# Mutating an antibody Fv against a Morganellaceae DUF2622 domain-containing protein

Target, a DUF2622 domain-containing protein from Morganellaceae (residues unprefixed): MVRYMVRVELHGAESNEYEKLHESMESIGLYKTLLSDTRRPLKLPQGTYQGESNLSAKELCFKVLKVASPLSKGSPSIIACALAGDWEAWLSFADR

Starting Fv (heavy chain H: and light chain L:, each numbered sequentially): VH: EVQLVESGGGLVQPGGSLRLSCAASGFSVLNYWIHWVRQAPGKGLEWVARIHTYVAVKRYADSVKGRFTISADTSKNTAYLQMNSLRAEDTAVYYCAKQAGGFEPGGFDVWGQGTLVTVSS VL: DIQMTQSPSSLSASVGDRVTITCRASQDISLYFENYLAWYQQKPGKAPKLLIYWASTLQSGVPSRFSGSGSGTDFTLTISSLQPEDFATYYCQQFFGLTYTFGQGTKVEIK

In silico complex, binder last:
């Protein structure tokens, strides 16, 4: 099981398409939120998701492409990065 | 040993409230989806709700939206189902279940024994 | 919601028989060759037990006489040689949507 950070940019899309993307990504185990050290939820930047998968980064990108393509004008841009132990984020709280 | 134990079931009148508990051991409720599944007497399984505390997501079946609230207390390693405005059709054995993967979709690999809720005048 | 329909509702079979149970989803529950379907066994008075997930992956500790197949909307649970302990009700369950649903169940009775 590998921890991933995934970034998706939809082309020609607005907030409605990104809301649908969030739901589709949740269905495949990728989430727009995570928990802070103080147990409050933090939100990732728009189009950014985290989760775990047994798929390789290449396989995960193809899977994400299938859920993201209907929401994008033209091919979406996708990055899947396996997280090593040394990563950090500065994020806004999701519960505000 | 991974285990889930439900409690808090009982007899309640229509319109009443009840809170079920799902105490977990052998894993942290912070890191896994916890589900509630119910089974009315002589009937099949009905999924009710799920929560993942780390990702701060809750989802509910349409039949219980607005009446039931799922929550978790990671310090007690326990999930809860607050049931309000109870109806006769909510009468069932209520199971809690753990999803196999932390983040991944998947089957429910650990189930509690169930707790009976009876809604009757 | 994604509706799950099992067939048959019940069946009677003898020890040693091959038993097949089908499950149909109201929409495609496959993505990138992954099939978002699980099978459970439930004996009277007991909690359900996971048998198969991802349509065909056998859960640890489940006998190899159980197998699953299918994709898209049509799925099958097979018991290759029915044993006395296989008397139970079987449920399929989708885990593709935001909310999950079970089939109505199939009761397997030993003759």
């Amino acid at each position: 099981m590998v921890r991933y950070m995934v970034r998706v940019e939809l082309h020609g899309a607005e907030s409605n398409e990104y809301e649908k993307l969030h739901e589709s990504m949740e269905s495949i185990g990728l989430y727009k939120t995570l928990l802070s050290d103080t147990r409050r939820p933090l939100k990732l930047p728009q189009g950014t998701y985290q989760g775990e998968s047994n798929l390789s980064a290449k396989e995960l990108c193809f899977k994400v492409l299938k859920v993201a393509s209907p929401l994008s004008k033209g091919s979406p841009s996708i990055i899947a990065c396996a997280l090593a132990g040394d990563w950090e984020a500065w994020l806004s709280f999701a519960d505000r | 040993e991974v285990q889930l134990v439900e409690s808090g079931g009982g007899l309640v009148q229509p319109g009443g409230s009840l809170r079920l508990s799902c105490a977990a051991s052998g894993f942290s409720v912070l890191n896994y989806w916890i589900h509630w599944v119910r089974q009315a007497p002589g009937k099949g399984l009905e999924w009710v709700a799920r929560i993942h505390t780390y990702v701060a997501v809750k989802r509910y079946a349409d039949s219980v939206k607005g009446r039931f609230t799922i929550s978790a207390d990671t310090s007690k390693n326990t999930a809860y189902l607050q049931m309000n405005s109870l109806r006769a059709e909510d009468t069932a054995v209520y199971y809690c279940a753990k999803q196999a993967g932390g983040f991944e979709p998947g089957g429910f690999d650990v189930w509690g024994q169930g707790t009976l809720v009876t809604v009757s005048s | 919601d994604i509706q799950m329909t099992q067939s048959p509702s019940s069946l009677s079979a003898s020890v040693g028989d091959r038993v097949t149970i089908t499950c149909r989803a109201s929409q495609d529950i496959s993505l990138y060759f992954e099939n978002y379907l699980a099978w459970y066994q439930q004996k009277p008075g007991k909690a359900p037990k996971l048998l198969i997930y991802w349509a065909s992956t056998l859960q640890s500790g489940v006998p190899s006489r159980f197998s699953g197949s299918g994709s898209g909307t049509d799925f099958t649970l097979t018991i290759s040689s029915l044993q006395p302990e296989d008397f139970a009700t079987y449920y399929c369950q989708q885990f593709f949507g935001l909310t999950y649903t079970f089939g109505q169940g199939t009761k397997v009775e030993i003759k």

All structures and binding effects described here came from computational prediction, and none was measured at the bench.

1. H:T53P + H:F103M was predicted to strengthen binding over the starting design and became the running best. In CDR-H2, proline only grazed L35, as threonine had. In CDR-H3, methionine kept phenylalanine's backbone hydrogen bond to Y31 and its packing against Y31, G51 and E52. The unchanged contacts left the gain unexplained.

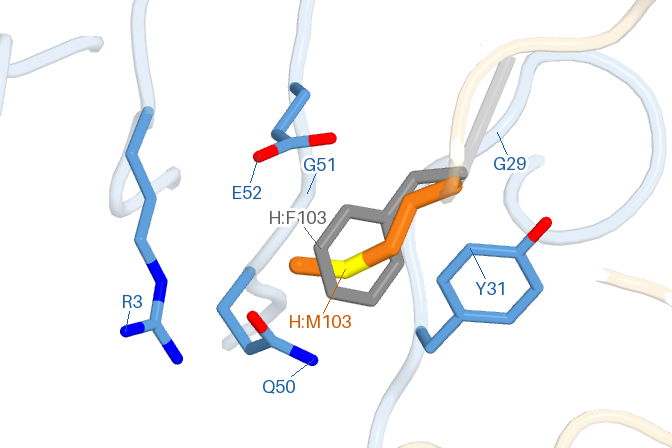
H:F103M, with the old side chain gray, the new one orange, and target residues including Y31, G51 and E52 blue. The close-ups each come from a single predicted structure, whose polar contacts are dashed; only those that persist from model to model count as bonds in the text.

2. H:Y54F + L:F96S was predicted to destabilize the complex severely, and the mutant could not be placed reliably. H:Y54 had hydrogen-bonded to R3 and paired backbones with L35, while the backbone of L:F96 in CDR-L3 had bonded to S27. Losing the tyrosine hydroxyl was a plausible cause, but the serine could also have contributed.

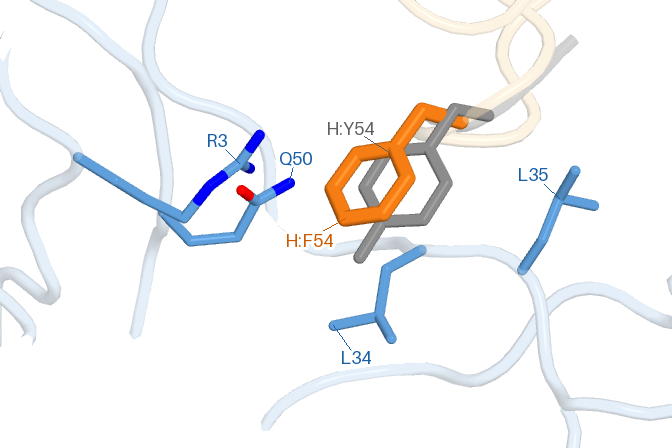
H:Y54F beside target R3, L34, L35 and Q50.

3. H:R59F + L:Y32R was predicted to weaken binding greatly, leaving no trustworthy pose. Phenylalanine could not replace the CDR-H2 arginine's salt bridge to E26. In CDR-L1, tyrosine had lain against E59, F62 and K63, where an arginine might have been repelled by the lysine.

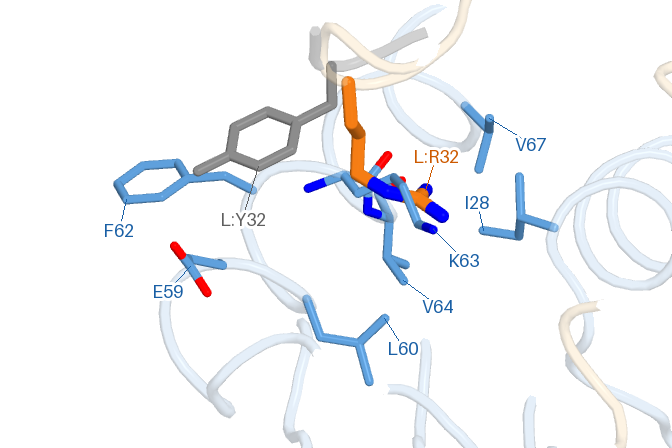
L:Y32R laid onto the running best's pose, near target E59, F62 and K63.

4. With L:L31F + L:Y36S, both in CDR-L1, the prediction was a much less stable complex. Leucine had packed against K63, K66 and V67; phenylalanine gave up K66 and reached S27 and I28. Serine lost tyrosine's glancing contacts with S27, I28 and K63, while H:M103 picked up Q50. Redistributing bulk may have spoiled the loop's fit against these helices.

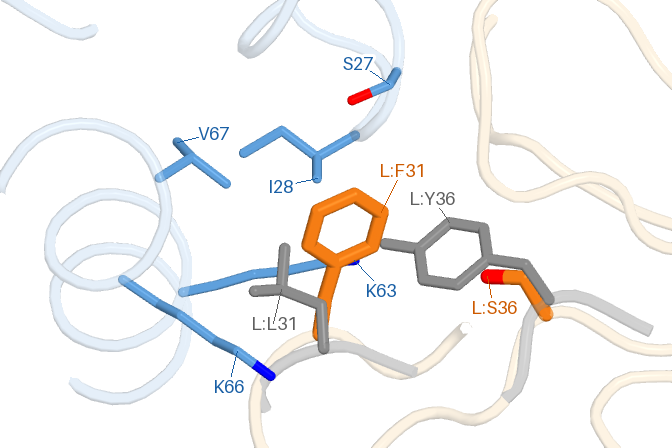
L:L31F + L:Y36S with target S27, I28, K63, K66 and V67.

5. H:W33L + L:E34Q was predicted to weaken binding sharply, and no dependable pose emerged. The CDR-H1 tryptophan had packed against and hydrogen-bonded to Y31, and the CDR-L1 glutamate had formed a salt bridge with K63. Leucine lacked the ring and its donor, and glutamine the charge, so either loss could have mattered.

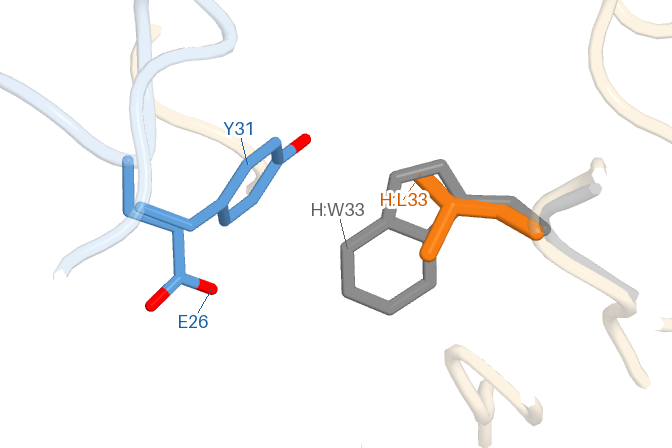
H:W33L laid onto the running best's pose, near target E26 and Y31.

6. H:P53Q + L:Y32H left predicted binding essentially unchanged and was not kept. Glutamine brushed L35 just as proline had. Histidine retained K63 but let go of E59 and F62, suggesting that some of the tyrosine's packing was dispensable.

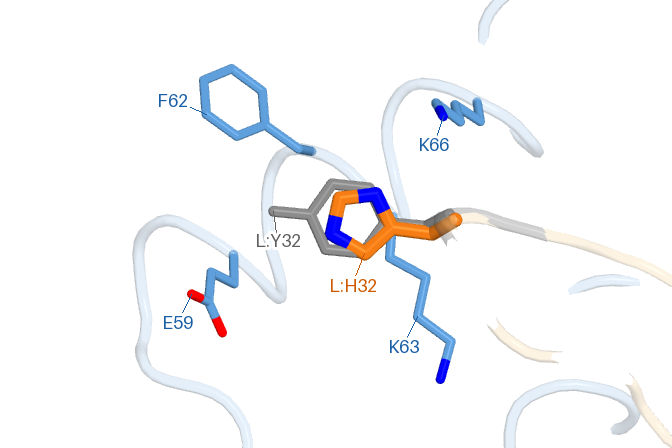
L:Y32H with target E59, F62, K63 and K66.

7. H:V55M + H:P105V was predicted to destabilize the complex markedly. In CDR-H2, methionine preserved valine's Y31 packing and backbone bond to T33, and added Q50. In CDR-H3, proline had rested on I28 and G29, whereas valine merely skimmed S27 and Y31. H:M103 also lost its Y31 packing, perhaps through crowding by the new methionine or a change in loop shape.

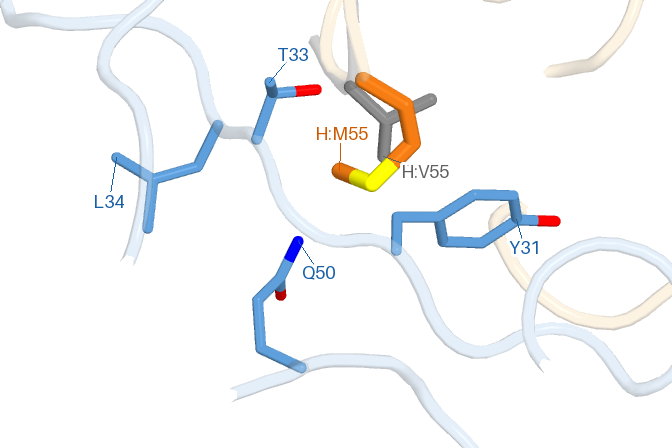
H:V55M among target Y31, T33, L34 and Q50.

8. For the CDR-L3 mutant L:F95S + L:L98Y, predicted binding was far weaker. Position L:95 stayed marginal to S27. Tyrosine kept leucine's packing against E23 and E26, adding H22 and hydrogen bonds with E23, and other light-chain contacts grew too. However, H:Y54 lost L34, H:E104 lost M1 and H:P105 lost I28, as though the Fv had shifted at the heavy chain's expense.

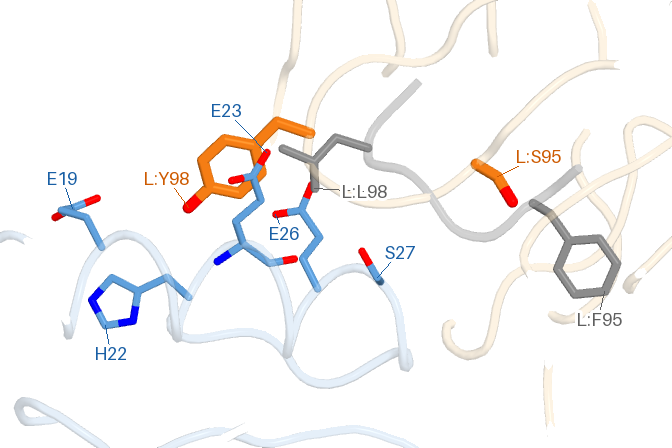
L:F95S + L:L98Y near target H22, E23, E26 and S27.

9. H:M103F + L:Y32F was predicted to weaken binding. The restored H:F103 made the same contacts as methionine, but L:F32 kept only E59, losing F62 and K63, and H:P105 slipped off G29. Since mutant 6 had tolerated reduced packing at L:32, this hinted at a preference for methionine at H:103, without isolating it.

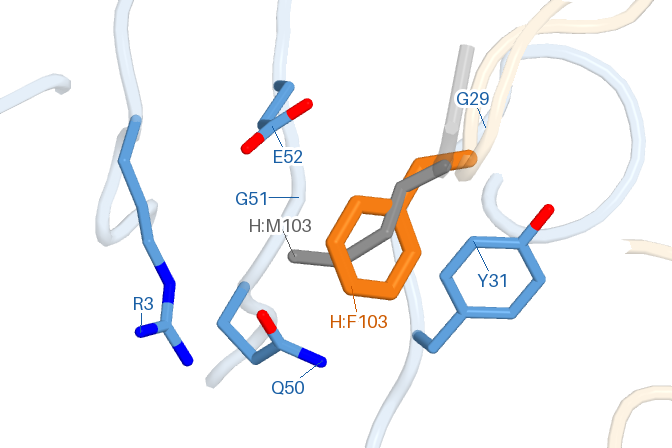
H:M103F with target Y31, G51 and E52.

10. H:W33Y + L:L31F was predicted to destabilize the complex greatly, and its binding mode was uncertain. Tyrosine may not have reproduced tryptophan's hydrogen bond and packing with Y31. Phenylalanine, again replacing the leucine against K63, K66 and V67, may have been too bulky.

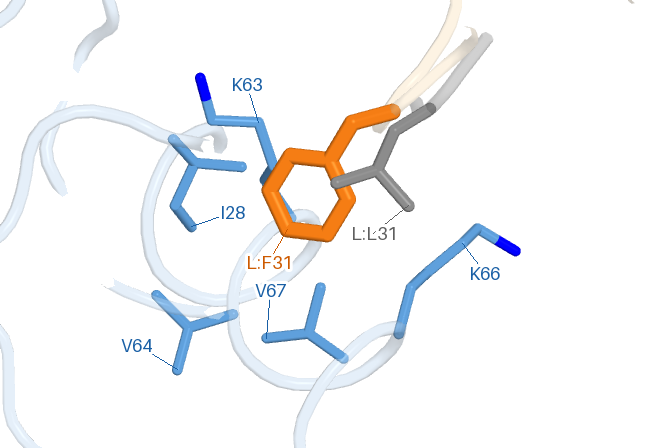
L:L31F laid onto the running best's pose, near target I28, K63, K66 and V67.

11. H:L30M + L:G97S made no appreciable difference to predicted stability, so the running best stood. In CDR-H1, methionine settled against L35 and R39, which leucine had scarcely reached, while serine, like glycine, only grazed S27. The added packing brought no evident benefit.

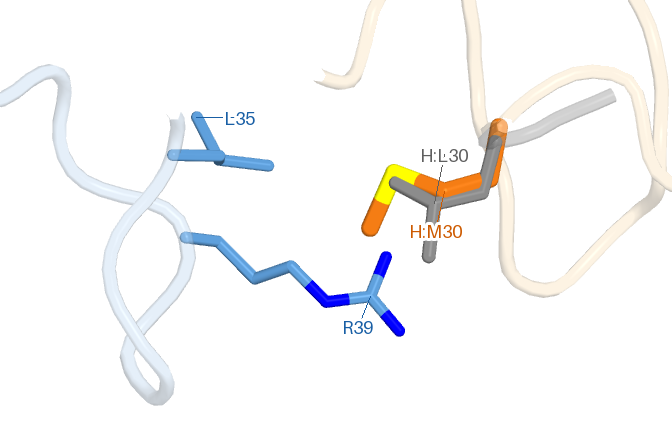
H:L30M beside target L35 and R39.

12. L:L31V + L:F96L was predicted to stabilize the complex, and both mutations were carried forward. Valine kept K63 but exchanged K66 and V67 for I28, which L:Y36 now packed against too. L:L96 retained the backbone bond to S27 and added packing there. The smaller hydrophobic side chains may have let the light chain sit more snugly around S27 and I28.

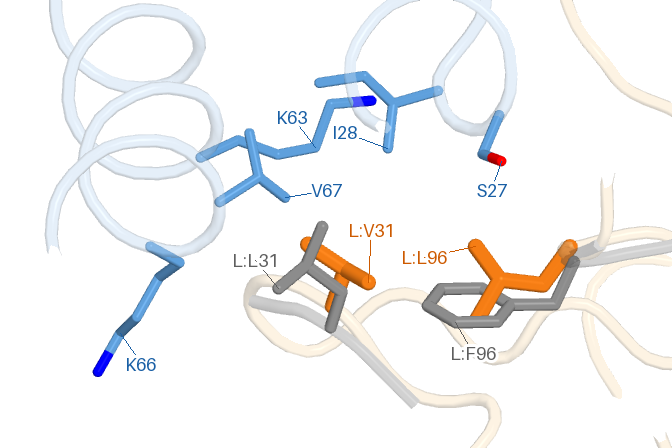
L:L31V + L:F96L with target S27, I28, K63, K66 and V67.

13. H:V55S + L:V31E was predicted to weaken binding drastically against the new running best, and gave no credible pose. H:V55 had covered Y31, and L:V31 had contacted I28 and K63. Polar replacements probably suited these nonpolar contacts poorly, even with a lysine near the glutamate.

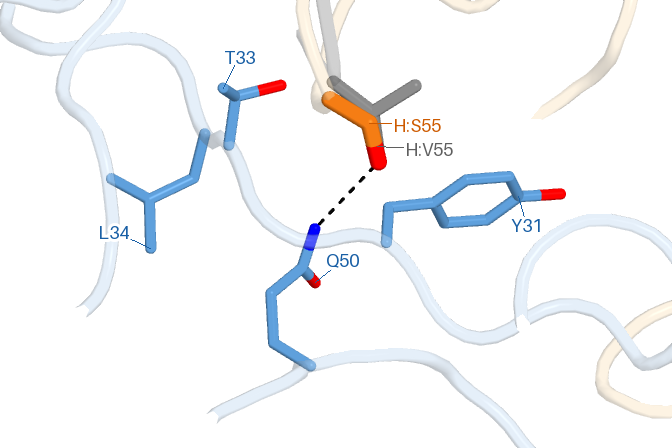
H:V55S near target Y31, T33, L34 and Q50.

14. H:L30F + H:M103R was predicted to destabilize the complex substantially. Phenylalanine firmed up leucine's faint contacts with L35 and R39. Arginine kept Y31 and formed a salt bridge with E52, but lost methionine's G51 packing and backbone bond to E52, and brought its charge close to R3. H:Y54 stopped packing against R3 and L34. Repulsion may have outweighed the new salt bridge.

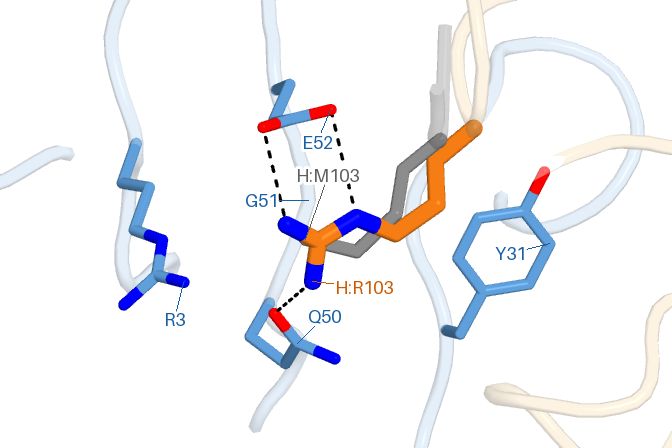
H:M103R among target R3, Y31, G51 and E52.

15. With L:Y32R + L:L96S, binding was predicted to be far weaker, and the Fv found no reliable placement. The mutations removed the ring lying against E59, F62 and K63 and the leucine against S27. Each had already appeared in a strongly disfavored mutant, so both were suspect, though neither was tested alone.

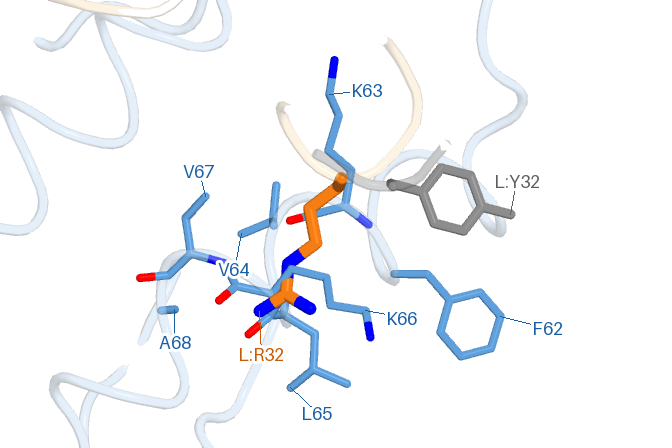
L:Y32R laid onto the running best's pose, near target F62, K63 and K66.

16. H:A56V + L:F33I was predicted to strengthen binding and became the running best. In CDR-H2, alanine had reached only P41, whereas valine also met L34 and L35, plausibly filling out a hydrophobic patch. In CDR-L1, isoleucine lightly touched L55 and E59, where phenylalanine had made no consistent contact. H:E104 also gained hydrogen bonds to the backbone and side chain of N54. Either mutation could have supplied the benefit.

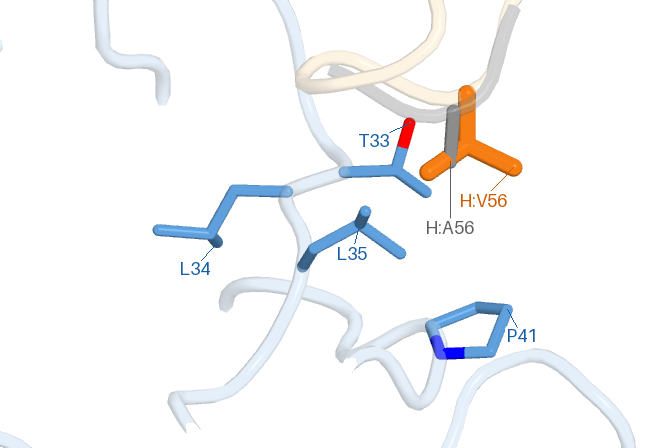
H:A56V with target T33, L34, L35 and P41.

17. H:E104N + L:L98Q was predicted to destabilize the complex and was set aside. In CDR-H3, asparagine kept M1 and traded S53 for E52, but lost the bonds to N54, perhaps for lack of reach. Glutamine stayed against E23 and bonded to its backbone, but gave up leucine's E26 packing. Although L:Y36 gained packing against K63, H:Y54 lost its packing against R3, and H:P105 left I28 and G29.

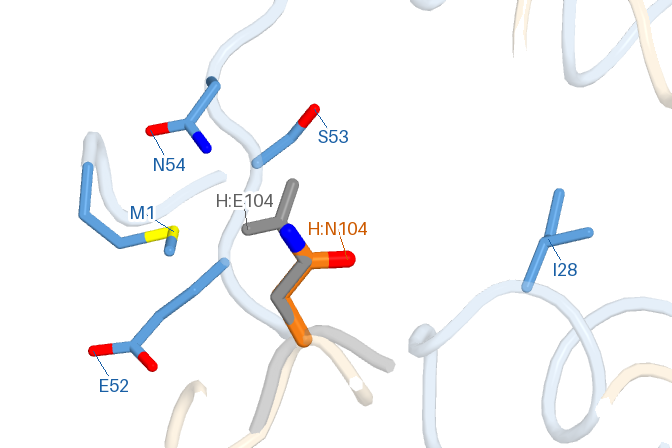
H:E104N near target M1, E52, S53 and N54.

The best design overall was mutant 16, carrying H:T53P + H:A56V + H:F103M + L:L31V + L:F33I + L:F96L. It had a confidently modelled interface and was predicted to bind much more strongly than the starting Fv.

Final sequence: VH: EVQLVESGGGLVQPGGSLRLSCAASGFSVLNYWIHWVRQAPGKGLEWVARIHPYVVVKRYADSVKGRFTISADTSKNTAYLQMNSLRAEDTAVYYCAKQAGGMEPGGFDVWGQGTLVTVSS VL: DIQMTQSPSSLSASVGDRVTITCRASQDISVYIENYLAWYQQKPGKAPKLLIYWASTLQSGVPSRFSGSGSGTDFTLTISSLQPEDFATYYCQQFLGLTYTFGQGTKVEIK

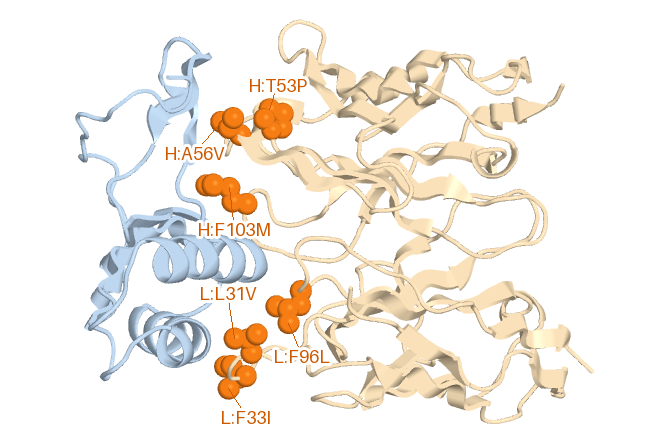
The whole final complex, with the target pale blue, the binder pale orange and side chains that differ from the start as orange spheres.

Around target Y31 and the nearby strands, the predictions favored tryptophan at H:33, valine at H:55 and methionine at H:103, all packed against that tyrosine. They also favored a tyrosine at H:54 bonding to R3 and the L35 backbone, a small branched hydrophobe at H:56, glutamate at H:104 reaching N54, and proline at H:105 over I28 and G29.

Along the helices, the favored design paired H:R50 and H:R59 with E26, and L:E34 with K63. It placed modest aliphatic side chains at L:31, L:96 and L:98, and tyrosines at L:32 and L:36, although histidine appeared tolerable at L:32.

The predictions disfavored mutants that removed those salt bridges, put arginine at H:103 or L:32, or replaced the aliphatic residues at H:55, L:31 or L:98 with larger or polar ones; serine at L:96 also fared poorly. Because mutations came in pairs, these single-position preferences remained inferences. Broadly, the predictions favored small hydrophobic adjustments that preserved the heavy chain's contacts over new contacts gained at their expense.